# Interface mutations in a minibinder against a DUF982 domain-containing protein

The target is a DUF982 domain-containing protein from a Mesorhizobium species.

Target sequence: MSELILPTPMRIKPHGSDTIRDVATLRDASEILIDWRQAKRGPFYQAAREKVEAALETQRGAAEAQEAFAALCSHAGVLVR

Starting binder sequence: SIEVRFFKKLVEEYLENVGKYGLEQARELRRELDEKVRTGELTEEEREELRRVGREFEREYERRLREARQ

Nothing here is measured in the laboratory: every structure is a prediction, and each effect is judged from the computed interface.

## The contacts around target P43, E50 and H75

The first variant carries L29->I in the binder's second helix, where the leucine rests against target P43. In the presence of this mutation, predicted binding appears diminished, so the starting design remains the reference, the best design so far and the parent of each new variant. The variant cannot be placed reliably on the target. Isoleucine branches closer to the backbone than leucine does, which may suit the helix or the local packing less well.

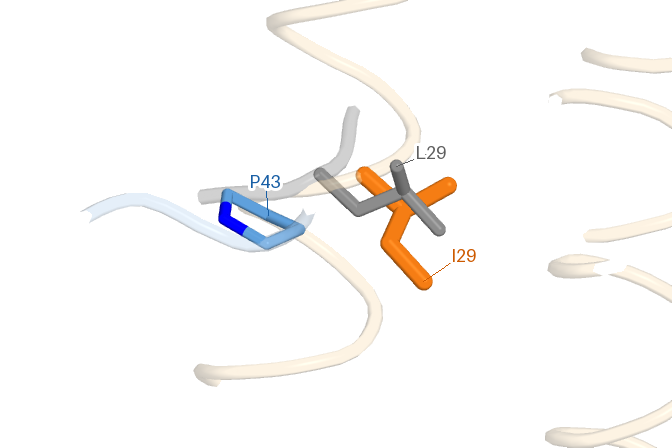
L29->I beside target P43, with the old side chain in gray, the new one in orange and target residues in blue. The close-ups each come from a single predicted structure, whose polar contacts are dashed; the description keeps to bonds found in a majority of the models.

Binder Y21, a loop residue that only grazes target E50, loses its hydroxyl in Y21->F. Relative to the reference, the variant is predicted to be an equivalent binder, and it is not adopted. F21 makes no persistent contact with the target, and the hydroxyl seems dispensable.

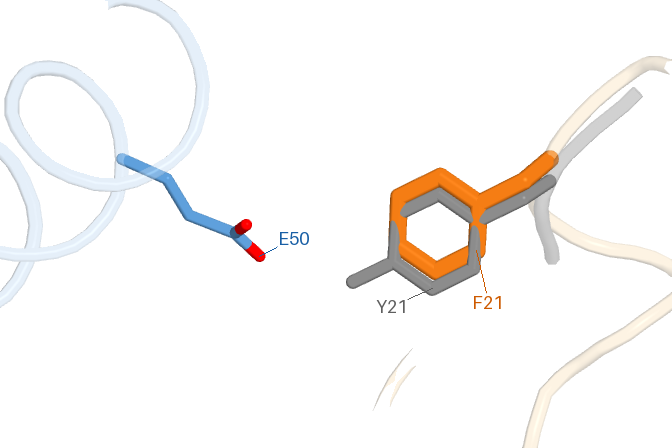
Y21->F, shown with target E50.

E3->D shortens an acid in the binder's first helix that lies against target S74 and H75 and hydrogen bonds to the latter. The mutation spares predicted affinity, and the reference stands. D3 touches only S74, and a hydrogen bond from binder Q25 to target Q46 disappears. In this background, keeping the carboxylate may matter more than reaching H75.

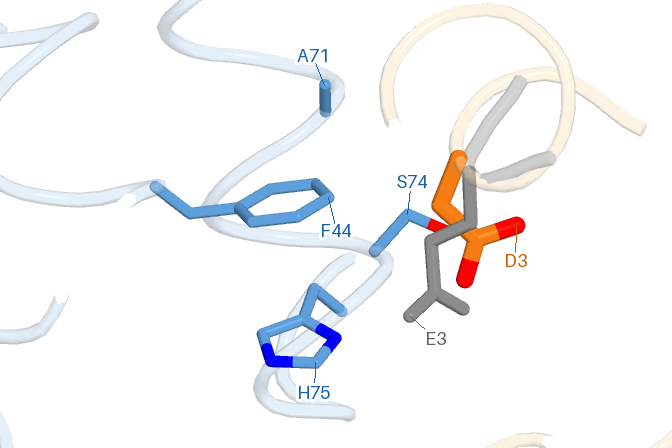
E3->D among target F44, A71, S74 and H75.

L29->F puts an aromatic ring in place of the binder leucine that meets target P43. Swapping it in is expected to leave a weaker binder, and no dependable bound arrangement emerges. Since isoleucine and phenylalanine are both hydrophobic, the position probably depends on leucine's particular shape.

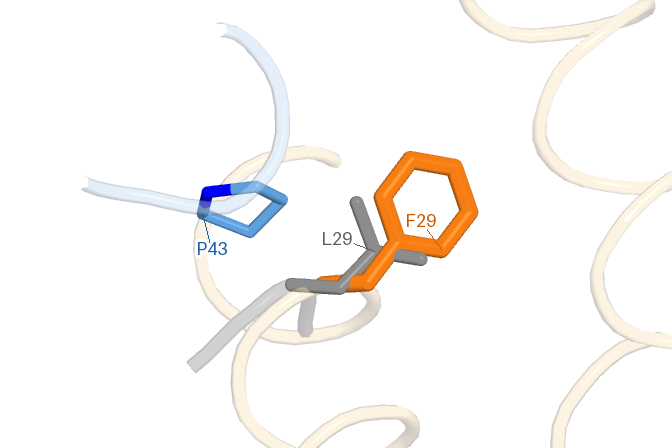
L29->F next to target P43.

In the binder's first helix, F7->W enlarges a ring that sits against target F44 and H75. Engineered into the reference, the mutation loosens modelled binding. W7 retains F44 but no longer meets H75, suggesting that the bulkier indole fits this space awkwardly.

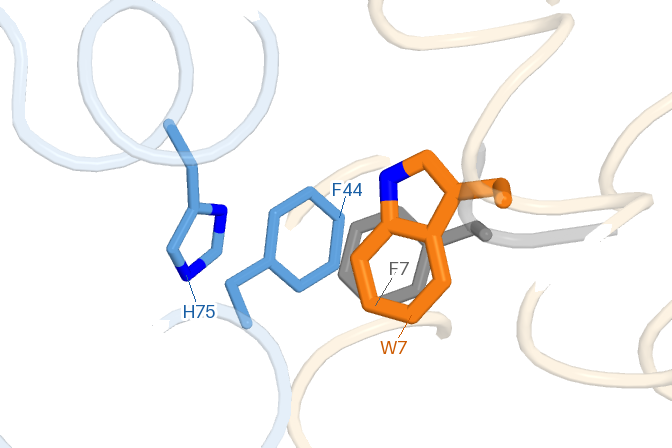
F7->W with target F44 and H75.

The neighbouring binder residue, F6, nestles among target F44, A47, E67, A68 and A71, and F6->M exchanges its ring for a flexible thioether chain. Once this mutation is in the sequence, predicted affinity is much higher, and the variant becomes the reference. M6 keeps these partners except A47, while binder E3 gains a hydrogen bond to target S74 and binder R5 forms a salt bridge with target E67. Methionine plausibly adapts to this alanine-lined surface better than a rigid ring, letting nearby polar groups reach their partners.

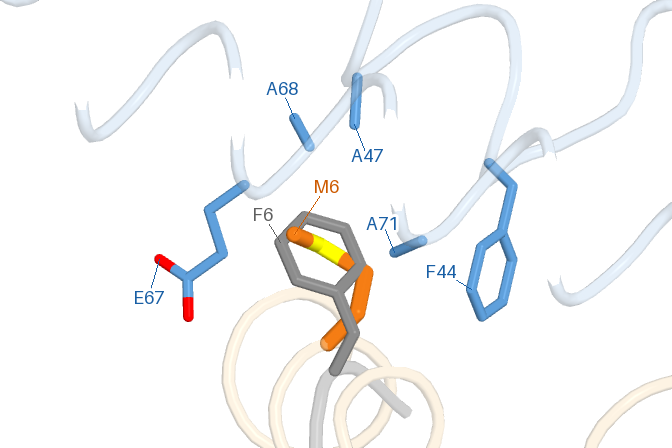
F6->M surrounded by target F44, A47, E67, A68 and A71.

With M6 carried forward, Y21->D introduces an acid where the binder's loop tyrosine brushes target E50. In its presence, computed binding appears greatly diminished. D21 finds no stable partner, and the salt bridge between binder K20 and target E50 is lost. Given that phenylalanine is tolerated here, repulsion from E50 is a likely cause, although removal of the ring may also unsettle the loop.

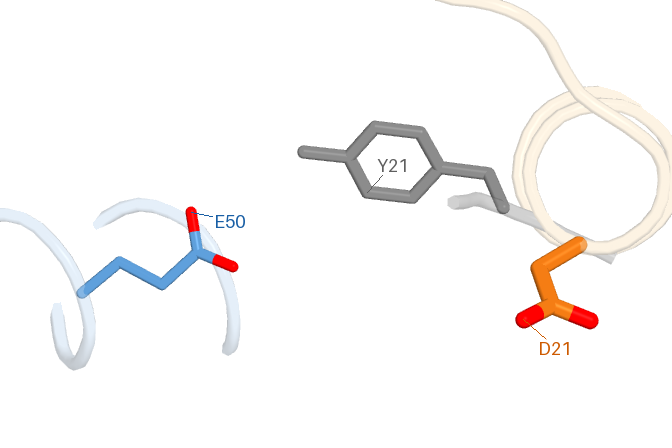
Y21->D near target E50.

## The binder's acids facing target S74 and H75

E32->D shortens a glutamate in the binder's second helix that contacts target P43 and hydrogen bonds to target H75. Relative to the reference, the result is an equivalent binder by prediction, and E32 is retained. D32 only skims P43 and H75, so the direct hydrogen bond seems unnecessary as long as the position stays acidic.

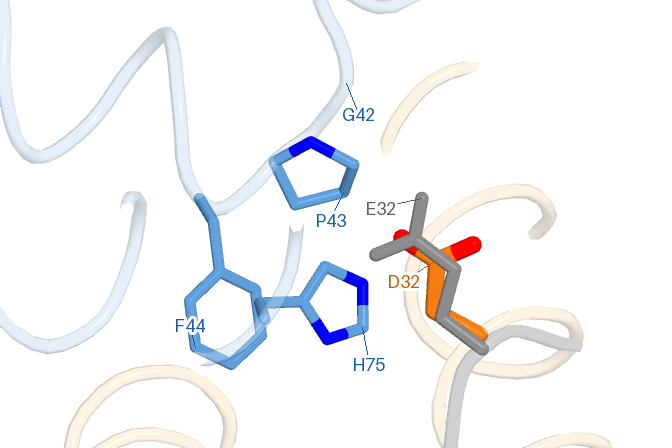
E32->D with target G42, P43, F44 and H75.

E3->R reverses the charge of the binder glutamate that now lies against, and hydrogen bonds to, target S74 and H75. The mutation severely compromises predicted affinity. R3 holds no lasting contact, binder I2 leaves target A70 and A71, and binder R5 loses its bridge to target E67. Binder M6 now reaches S74 and H75, and binder E13 pairs with target K51. These changes suggest that the first helix slips into a less favorable position without its acid.

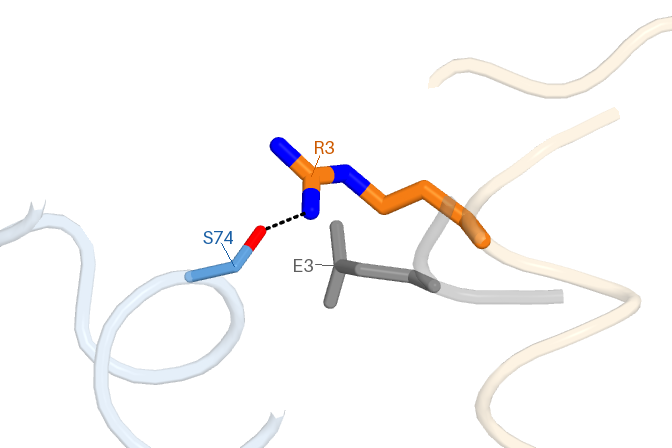
E3->R near target S74, with the old binder superimposed on the new pose.

E3->G removes the same side chain altogether, including the carboxylate that engages target S74 and H75. Swapping in glycine leaves a weaker binder in the prediction. G3 has no steady partner; binder I2 again parts from target A70 and A71, binder M6 trades target E67 for S74 and H75, and binder E13 bridges to target K51. The resemblance to the arginine variant implies that losing glutamate is enough to rearrange the helix's contacts.

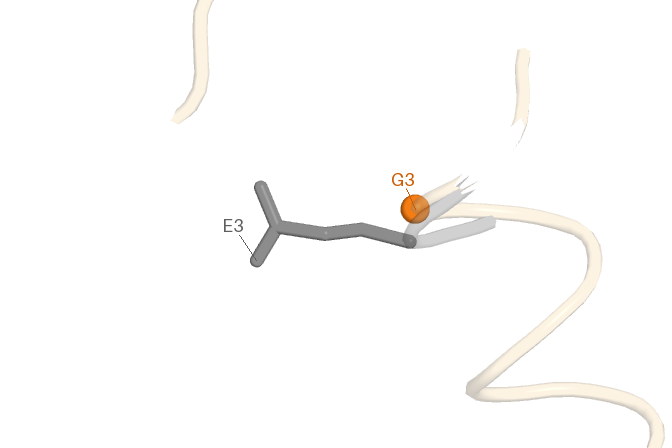
E3->G, with the old binder superimposed on the new pose and no target residue near enough to draw.

E32->R places a long, positive side chain where the binder's glutamate meets target P43 and bonds to target H75. Engineered into the reference, it sharply loosens predicted binding, and the complex has no trustworthy pose. There are thus no contacts to interpret, but the tolerance of aspartate points to arginine's charge or bulk.

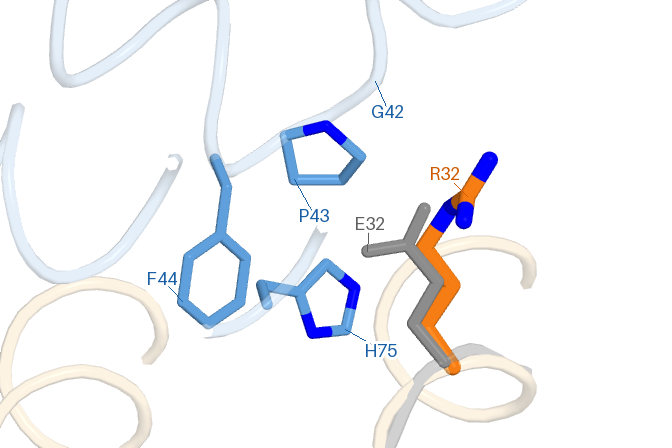
E32->R, overlaid on the earlier design's pose, with target G42, P43, F44 and H75.

E3->N offers target S74 and H75 a shorter, neutral amide in place of the binder's carboxylate. Once it is in the sequence, expected affinity is much lower. N3 still hydrogen bonds to S74 and also to the backbone of target A71, so hydrogen bonding alone seems insufficient. The contrast with the similarly sized aspartate implicates charge, although that comparison spans the change from F6 to M6.

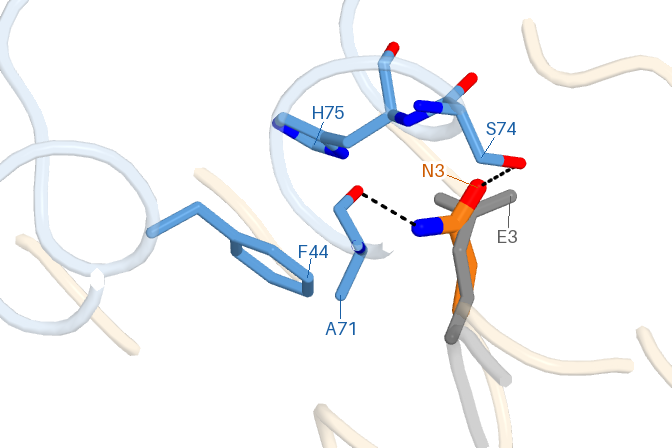
E3->N among target F44, A71, S74 and H75.

E3->S substitutes a small hydroxyl side chain for the binder glutamate that reaches target S74 and H75. With serine present, modelled binding appears strongly diminished. S3 makes no consistent contact, binder I2 loses target A70 and A71, and the bridge from binder R5 to target E67 breaks. Serine presumably lacks the necessary charge and reach, though the contacts do not explain why it costs more than glycine.

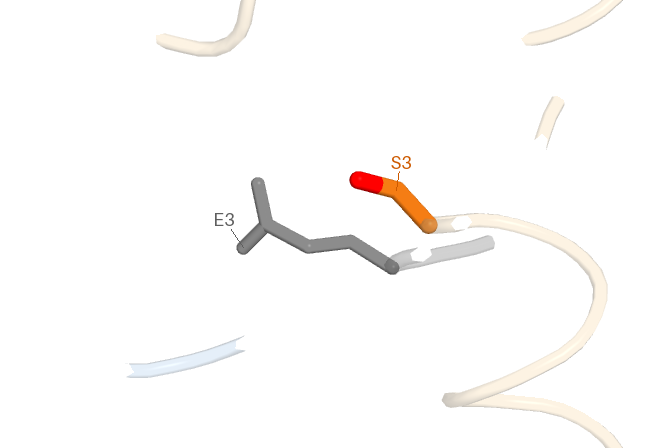
E3->S, with the old binder superimposed on the new pose and no target residue within drawing range.

## The surface around target P43, F44 and A71

In the binder's second helix, Q25 makes only glancing contact with target P43, and Q25->W replaces it with a large aromatic residue. Relative to the reference, the variant is predicted to be a better binder, and it becomes the new reference, carrying both M6 and W25. The tryptophan lies against P43, a likely source of the gain because aromatic faces pair well with proline rings. Elsewhere, binder E3 gives up target S74 for F44, and binder M6 no longer touches target E67.

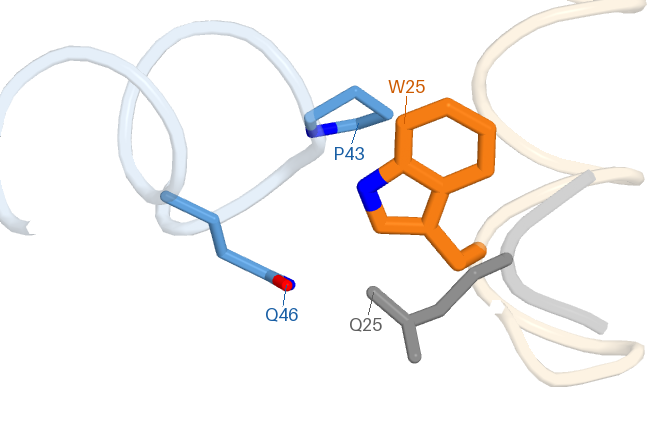
Q25->W beside target P43 and Q46.

Binder E3 now contacts target F44 and H75, with a hydrogen bond to the histidine, and E3->L makes it nonpolar. The mutation heavily compromises computed affinity. L3 fits against target F44, S74 and H75 but cannot form the hydrogen bond. Filling the space is apparently no substitute for a carboxylate.

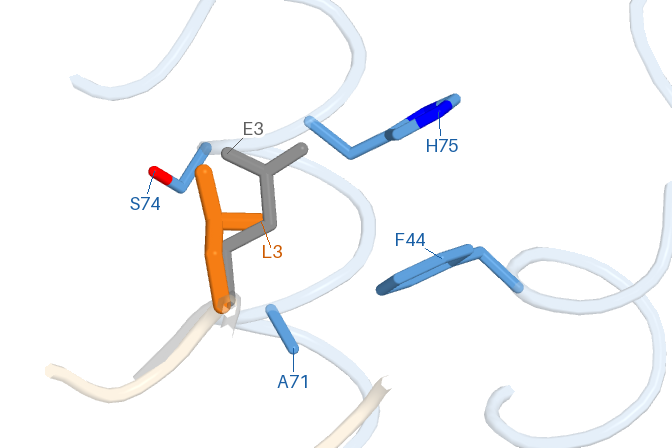
E3->L among target F44, A71, S74 and H75.

F7->L exchanges the binder ring that leans on target F44 for a smaller aliphatic group. Swapping it in is predicted to leave an equally good binder, so F7 stays. L7 still meets F44, suggesting that aromaticity is not required. Binder E3 moves its hydrogen bond from target H75 to S74, while binder L10 and L29 lose contact with target F44 and P43, respectively, at no evident net cost.

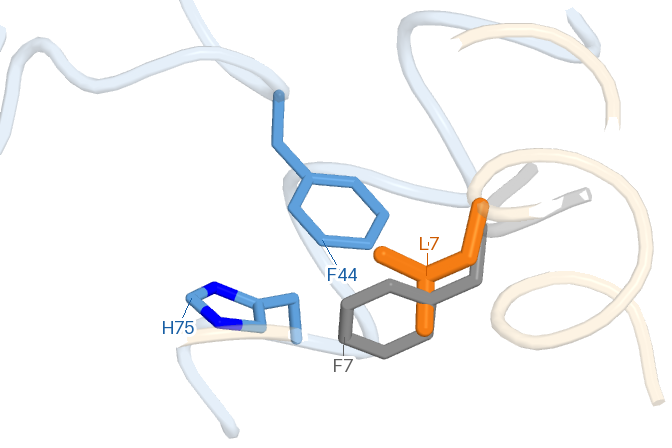
F7->L with target F44 and H75.

Near the start of the binder's first helix, I2 covers target E67, A70 and A71, and I2->N makes this position polar. Engineered into the reference, the mutation loosens predicted binding. N2 keeps no regular contact and the binder shifts: its E3 no longer nestles against target F44 and H75, and its R5 loses target E67. Binder M6 gains target S74 and H75, and binder E13 pairs with target K51. Isoleucine probably holds the helix end in place over the target's alanines.

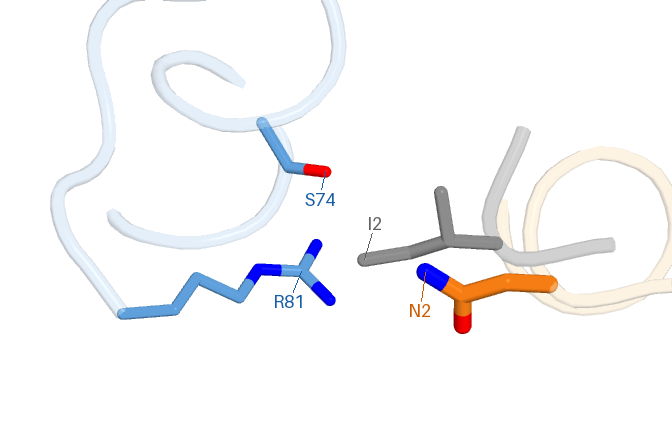
I2->N with target S74 and R81, the old binder superimposed on the new pose.

E32->R recurs in the W25 background, where the binder's glutamate touches and hydrogen bonds to target H75. Once arginine is in the sequence, predicted affinity is far lower, and again no reliable pose is found. The added packing from W25 apparently cannot offset a large positive side chain here.

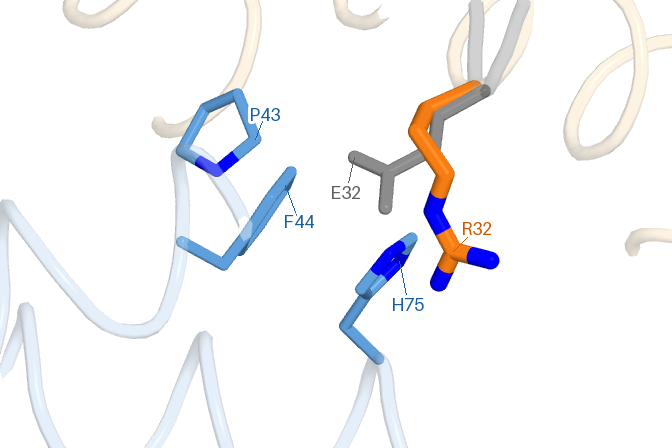
E32->R, overlaid on the earlier design's pose, with target P43, F44 and H75.

F7->S puts a small polar residue where the binder's phenylalanine contacts target F44. In its presence, predicted binding appears greatly diminished, and the binder's placement becomes uncertain. Together with the leucine and tryptophan variants, this suggests that position 7 needs a hydrophobic side chain of moderate size.

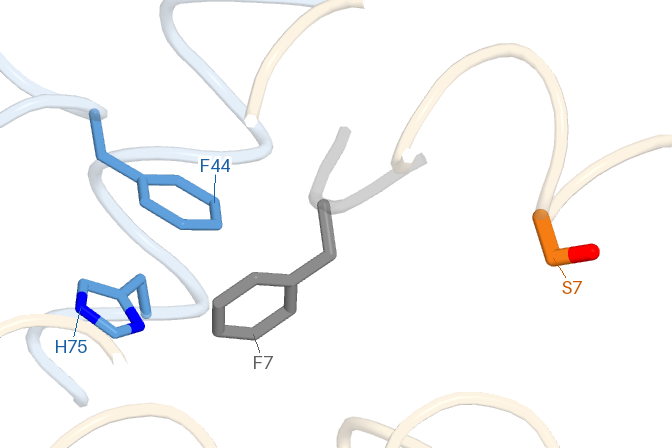
F7->S, overlaid on the earlier design's pose, with target F44 and H75.

## What the target asks of a binder

The best design overall combines F6->M and Q25->W. It is predicted to bind far better than the starting design, with a confidently modelled interface.

Final binder sequence: SIEVRMFKKLVEEYLENVGKYGLEWARELRRELDEKVRTGELTEEEREELRRVGREFEREYERRLREARQ

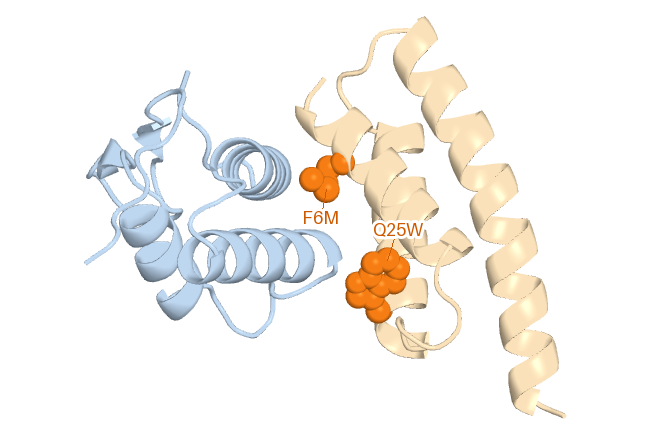
The final complex, with the target in pale blue, the binder in pale orange and side chains that differ from the start as orange spheres.

The predictions favor a closely fitted hydrophobic face on the binder's first helix. I2 covers target A70 and A71, flexible M6 lies among target F44, A68 and A71, phenylalanine or leucine at position 7 meets target F44, and L10 spans target P43 and F44. From the second helix, W25 and L29 gather around target P43, alongside binder E28.

Around this core, the predictions favor acids at binder positions 3 and 32, near target H75, with aspartate tolerated at each in the background examined. Binder R5 and K9 form salt bridges with target E67, and binder K20 with target E50, although no variant tests these residues directly.

The predictions disfavor every non-acidic replacement tried at binder position 3, arginine at 32, aspartate at 21, and polar residues such as asparagine at 2 or serine at 7. Hydrophobic character alone is not enough either: tryptophan at 7 and isoleucine or phenylalanine at 29 all lower expected affinity, and position 6 is predicted to do much better with methionine than with phenylalanine.